A leucine on a short surface helix, with a methionine beside it and an acidic loop just beyond, marks the site on our target, a glutaredoxin domain-containing protein from Candidatus Methanosuratincola. All structures and binding effects described here are inferred by computation, and none has been observed experimentally.

The target: MKIEFFTSETCANCKMLKKHLRAVLGEIGEDYDKVVLEKSIENSEVLAELLMLNIDSVPIIRIGEDIFGWEKLKDRASLKKILMDHKNDFR

The starting design, a 91-residue minibinder: NEEEEEEAKKFILDRLDKIIKLIKKWRRMLLGEDEDEEEVDKKLDKILEEQKKEVEKEENPSKNIEENLFRTAKLLVDELKEIKEEKKKKN

In silico complex, binder last:
């Protein structure tokens, strides 16, 4: 199962999250390129998926049934806890 | 049964009303705030109304709930993407 990272090319928070996500995954022994599936809203099917999920912004991380927005993702400690709590799910 | 199909139709129509509100919020983030937003929203509203008419015609909407929602979401996103590309060319 992969970490779904809903992002945009022009989103500053998304760029910041990408840097933090890569760093924190490295700290817990995971390879970003292996466990993260980037889903960019420039692909219309990705944005349509967000509409179906009733989501109104990026960045978004989905792991299994759990969806996390910027409020929880902007804090590095919160991001690390989320990833550690789900570490067994994305292998 | 007919009661179940009417409930499915109502659910689809109610969800489409939420999707139009969401895409208009996404429109503001993707295109910015300029004088064209009323014209863009009119185009999106036209697509929504045409899709609602298609839902009203459907014999077995309970079998096509996700399909009806995704079809409309995709049409709205494609229109928004087309408008964005037209605006990009003018700059």
């Amino acid at each position: 199962m992969k970490i779904e990272f809903f992002t945009s090319e022009t989103c500053a928070n998304c760029k910041m999250l990408k840097k933090h996500l890569r760093a924190v995954l490295g700290e817990i022994g995971e390879d970003y390129d292996k466990v993260v599936l980037e889903k960019s809203i420039e692909n219309s099917e990705v944005l349509a998926e967000l509409l179906m999920l009733n989501i109104d912004s990026v960045p978004i991380i989905r792991i299994g049934e759990d969806i996390f927005g910027w409020e929880k993702l902007k804090d590095r400690a919160s991001l690390k806890k989320i990833l550690m709590d789900h570490k067994n799910d994305f292998r | 049964n007919e009661e179940e199909e009417e409930e499915a139709k109502k659910f689809i129509l109610d969800r489409l009303d939420k999707i139009i509100k969401l895409i208009k919020k996404w429109r503001r983030m993707l295109l910015g705030e300029d004088e064209d937003e009323e014209e863009v929203d009119k185009k999106l509203d036209k697509i929504l109304e045409e899709q609602k008419k298609e839902v009203e015609k459907e014999e077995n909407p309970s079998k096509n709930i996700e399909e009806n929602l995704f079809r409309t979401a995709k049409l709205l996103v494609d229109e928004l993407k087309e408008i964005k590309e037209e605006k990009k060319k003018k700059n």

Binder helix 1 lies against the target's L51 and the loop from N54 to V58. Binder helix 3 follows the target helix from S44 to M52. Mutated residues always belong to the binder, and each design is compared with the template, the best design so far.

Is the L30Q, K74Q design predicted to bind more strongly or more weakly? Prediction: far more weakly. In the template, L30 on helix 1 grazes the target's I41 and L47, while K74 on helix 3 rests against S44 and E45. The glutamines remove a hydrophobic side chain and a positive charge, but no reliable complex emerges to show which matters.

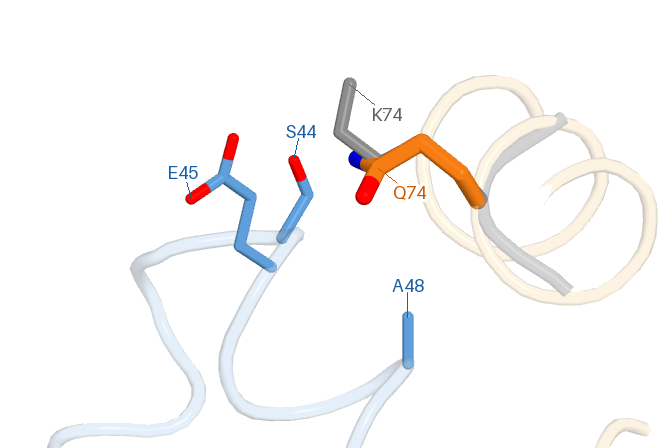
K74Q, overlaid on the template's pose near target S44, E45 and A48, with the old side chain gray, the new one orange and target residues blue. Each close-up shows one of several predicted models, with close polar atoms joined by dashes; the description keeps to bonds found in a majority of the models.

Which way does the computed affinity move with K25R and W26F? Prediction: sharply downward. On helix 1, K25 forms a salt bridge with the target's D56, and W26 nestles among I41, L47, L50 and the loop, hydrogen bonding to the I55 backbone. Arginine keeps the charge, while phenylalanine cannot make that bond. The new pose is too uncertain to implicate either.

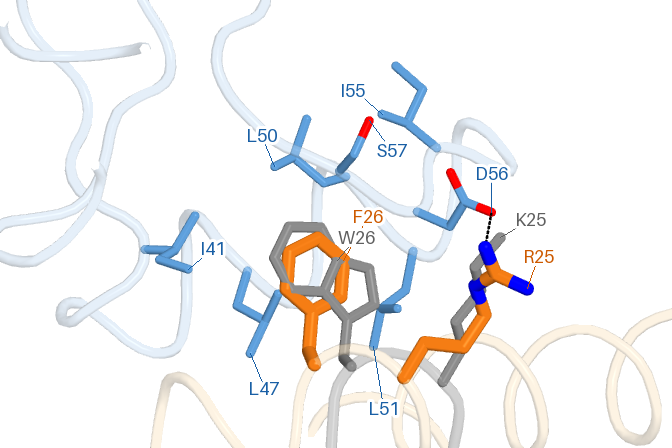
W26F and K25R by target I41, L47, L50, I55 and D56.

Would R15Q with L22F be preferred over the template for engaging the target? Prediction: no, the template binds much better. Along helix 1, R15 hydrogen bonds to the target's M52 backbone, and L22 fits against L51, N54, I55 and D56. Shorter reach or added bulk could disturb this fit, though the model offers no dependable placement to check.

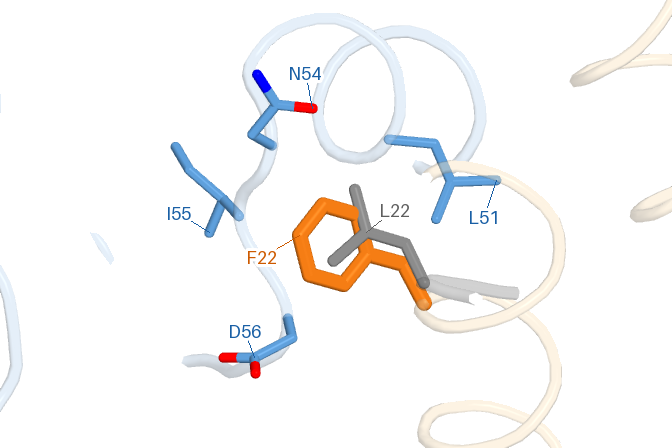
L22F beside target L51, N54, I55 and D56.

Do F70Y and A73E make the modelled association less stable? Prediction: yes, much less stable. On helix 3, F70 covers the target's A48 and M52, and A73 sits against A48 and L51. A charged glutamate seems ill suited to that nonpolar spot, but the pose is unresolved and the pair is not separated.

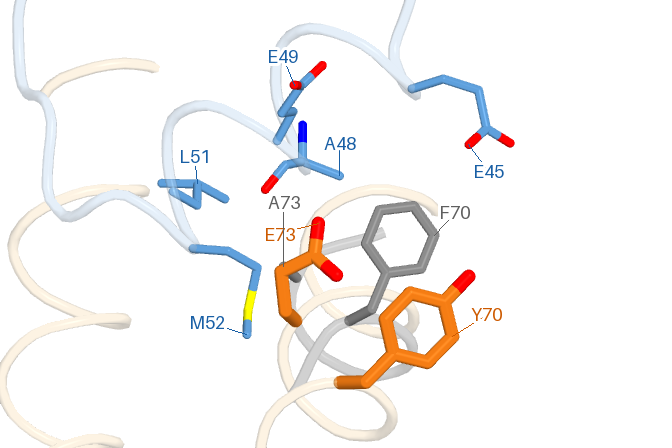
A73E and F70Y facing target A48, L51 and M52.

Which better describes the K81L design, a stronger predicted binder or a weaker one? Prediction: a stronger one. The helix 3 lysine only brushes the target's E42 and S44, whereas leucine settles against S44. Nearby, binder V77 gains contact with L51, although K25 loosens against D56. A compact hydrophobic side chain probably seats this part of the helix better. K81L enters the template.

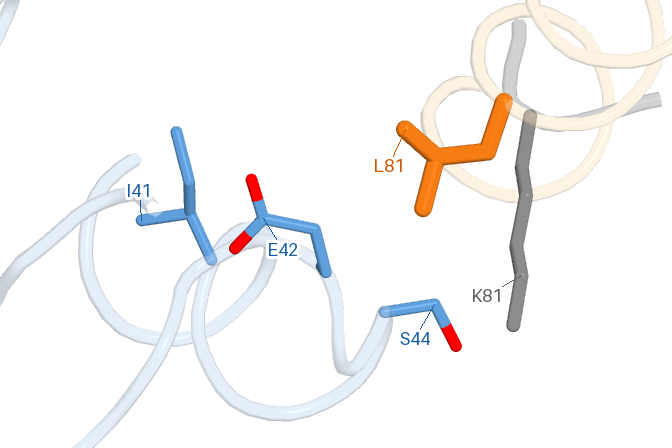
K81L near target I41, E42 and S44.

Is E66L with K74Q an expected upgrade for binding? Prediction: no, a downgrade. Position 66 on helix 3 hardly reaches the target's M52 with either side chain. Q74 keeps the hydrogen bond that lysine makes to S44 in this template, but gives up the packing against S44 and E45, and binder A73 leaves A48. Lysine's length and charge may suit this acidic edge better.

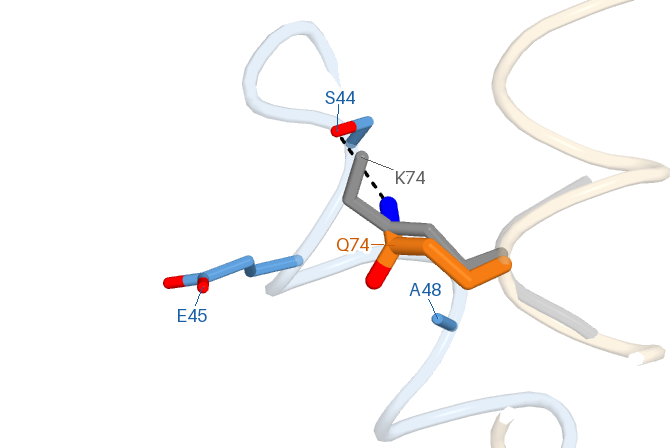
K74Q beside target S44, E45 and A48.

Stronger or weaker: which word fits the predicted binding of K10R with L22F? Prediction: weaker. Position 10 on helix 1 has no lasting contact either way. F22 still meets the target's N54, I55 and D56 but loses L51, while binder K25 returns to D56. The ring may be too bulky to sit well here.

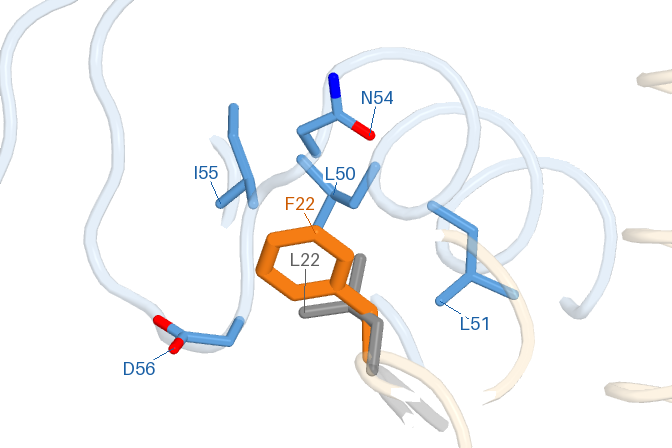
L22F among target L51, N54, I55 and D56.

Where does the computed affinity go with L30V and L81T? Prediction: downward. V30 loses leucine's faint touch on the target's I41, and the smaller, more polar T81 only skims S44. The contact between binder V77 and L51 disappears, although binder M29 gains I41 and V58. This is consistent with leucine's value at 81, but V30 may share the cost.

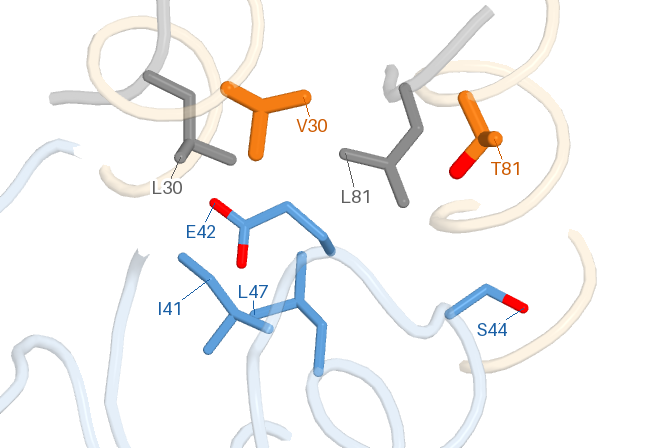
L81T and L30V near target I41, E42, S44 and L47.

Would the model favor L69I with V77M over the template? Prediction: no, the template binds far better. On helix 3, I69 retains leucine's contact with the target's M52. V77 touches S44, L47, A48 and L51, whereas M77 keeps only the two leucines. Binder R15 gains a hydrogen bond to the L51 backbone, but short, branched valine seems the better fit between the helices.

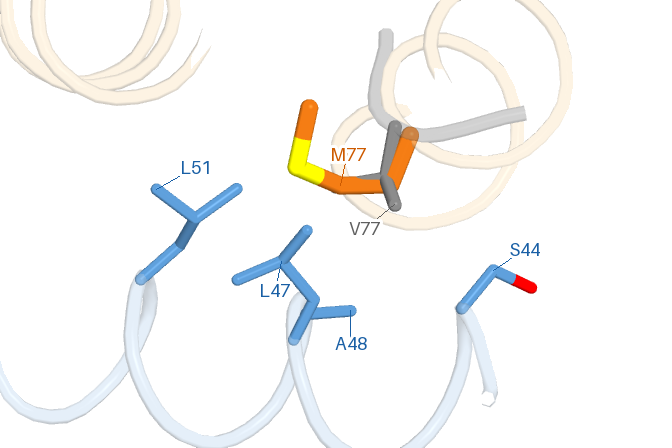
V77M against target S44, L47, A48 and L51.

Is the modelled complex less stable with L22H and E66L? Prediction: yes, it is less stable. H22 hydrogen bonds to the target's D56 and still touches N54, but abandons L51 and I55. Binder K25 regains its packing on D56, and L66 remains marginal to M52. The new polar bond apparently does not make up for the pair's costs.

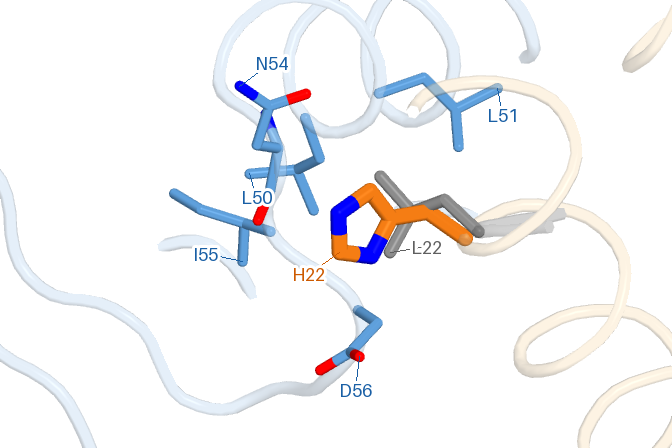
L22H near target L51, N54, I55 and D56.

Do L22Q and E66N give a stronger predicted binder or a weaker one? Prediction: a much weaker one. Q22 hydrogen bonds to the target's N54 backbone but loses L51, I55 and D56, and N66 scarcely meets M52. Binder K25 again closes on D56, while A73 leaves A48. As with histidine, a polar group at 22 seems a poor exchange.

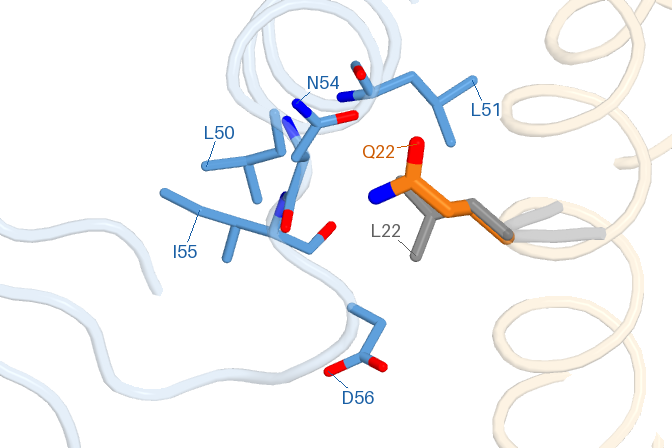
L22Q by target L51, N54, I55 and D56.

Does D78L count as a predicted upgrade? Prediction: no, a large downgrade. This helix 3 aspartate hydrogen bonds to the target's S44, and leucine merely leans on it, while binder K74 gains a salt bridge with E45. The position may prefer a small polar side chain, though these contacts do not fully explain so large a loss.

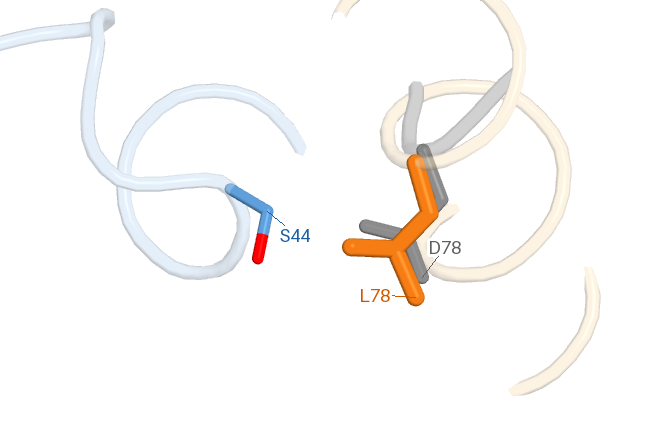
D78L next to target S44.

Is binding expected to be stronger or weaker with L69F and A73I? Prediction: weaker. F69 stays on the target's M52, and I73 adds M52 to alanine's contacts with A48 and L51. Binder K25 gains D56 and W26 gains L51, but F70 loses A48 and V77 loses L51. The added bulk may prop helix 3 away from the target.

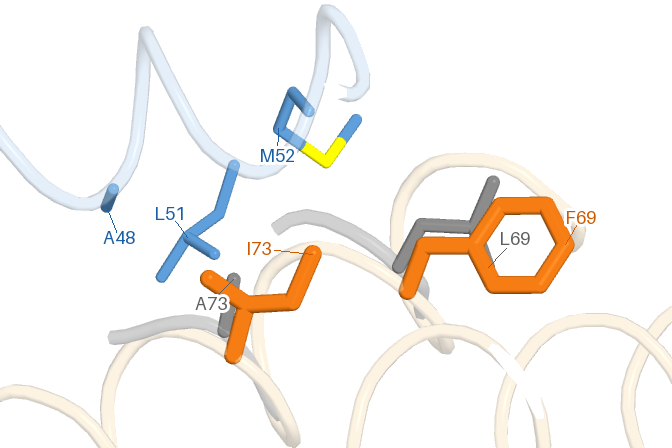
A73I and L69F facing target A48, L51 and M52.

In which direction do F70Y and K84Y shift the computed affinity? Prediction: upward. Y70 keeps phenylalanine's contacts with the target's A48 and M52. Farther along helix 3, K84 has no regular partner, whereas Y84 lightly reaches E9, T10 and E42. Elsewhere, binder K25 regains D56, L22 loses L51 and I55, and A73 loses A48. A wider footprint may help, but the contacts give no clear explanation. Both tyrosines join the template, so F70Y is at least tolerated without A73E.

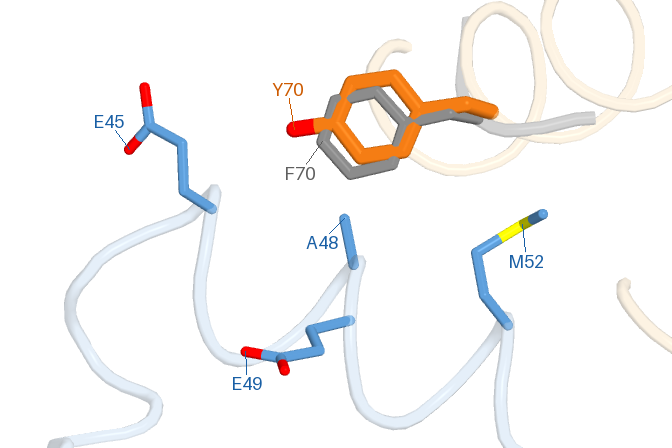
F70Y beside target E45, A48, E49 and M52.

Would L22A with W26F be preferred over the template in the model? Prediction: yes, it binds better. A22 lets go of the target's N54 and keeps D56. F26 gives up tryptophan's hydrogen bond but retains its packing partners and adds L51 and I55. Binder I19 now reaches L51, and M29 meets I41 and forms a backbone hydrogen bond with T10. The two smaller side chains may let helix 1 settle closer, offsetting the loss of Y70's contact with A48 and D78's bond to S44. Both mutations are carried forward. W26F fares very differently here than with K25R in the starting design, so its context matters.

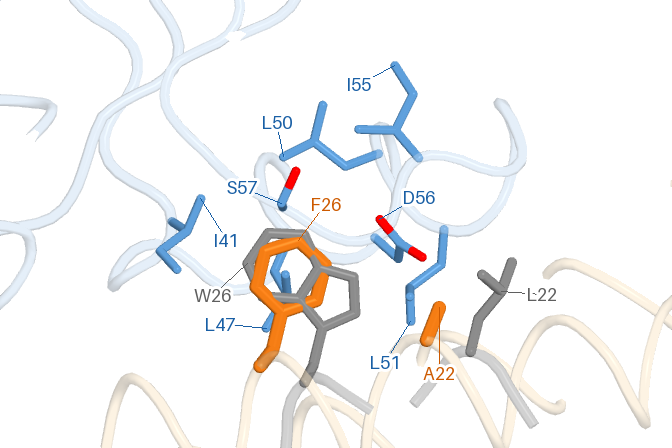
W26F and L22A amid target I41, L47, L50, L51, I55 and D56.

Do I23L and R27Y destabilize the predicted association? Prediction: yes, it becomes less stable. On helix 1, L23 adds the target's L47 to isoleucine's contact with L51, and position 27 stays clear of the target either way. Binder L30 gains E42, but V77 loses L51 and Y84 loses its packing on E9. Repacking around position 23 may unsettle helix 3.

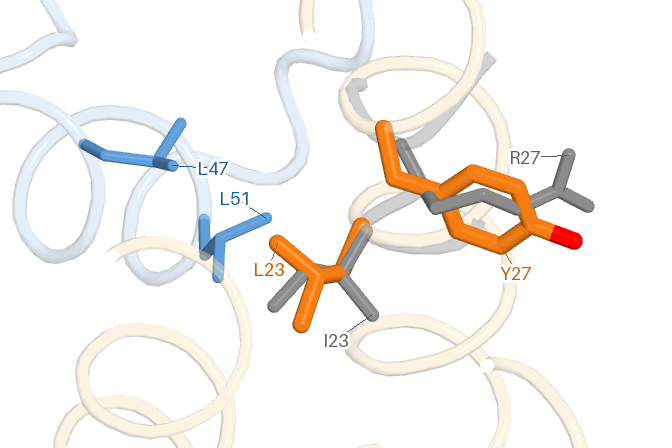
I23L and R27Y with target L47 and L51.

Is the K18E design best described as a stronger predicted binder or a weaker one? Prediction: neither, it binds about equally. The helix 1 lysine just grazes the target's N54, and glutamate hydrogen bonds to it. Such a bond at the rim may simply replace one with water. The template keeps K18.

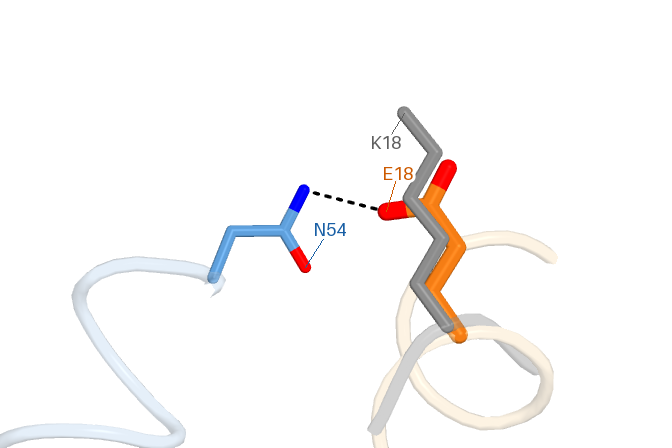
K18E next to target N54.

The best design overall carries L22A, W26F, F70Y, K81L and K84Y. It is predicted to bind far better than the start, with a confidently modelled interface.

Its sequence: NEEEEEEAKKFILDRLDKIIKAIKKFRRMLLGEDEDEEEVDKKLDKILEEQKKEVEKEENPSKNIEENLYRTAKLLVDELLEIYEEKKKKN

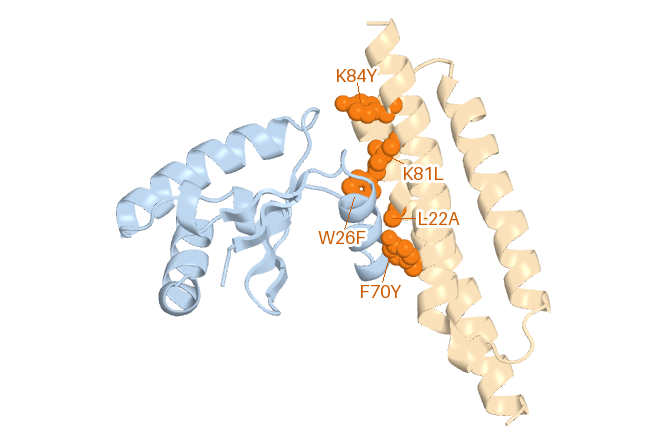
The final complex, with the target pale blue, the binder pale orange and side chains that differ from the start as orange spheres.

The predictions favor a closely fitted nonpolar center around the target's L47, L51 and M52. Binder F26, paired with a small A22, fills the hollow between the target's helix and loop. I19, I23, A73 and V77 surround L51, while L69 and Y70 cover M52. Toward the edge, the best design places hydrophobic M29 and L30 on I41, and L81 on E42 and S44.

Around the rim, the favored design uses polar and charged groups. Binder R15 hydrogen bonds to the target's N54 and M52 backbone, K25 pairs with D56, Y84 hydrogen bonds to E9, and K88 forms a salt bridge with E9. The predictions also support keeping K74 and D78 near S44.

They argue against leucine at binder position 78 and, less firmly because those mutations come in pairs, against large or polar replacements at 22 and extra bulk or charge at 73, or a longer side chain at 77. On this target, a new contact seems worthwhile only when both helices stay well seated.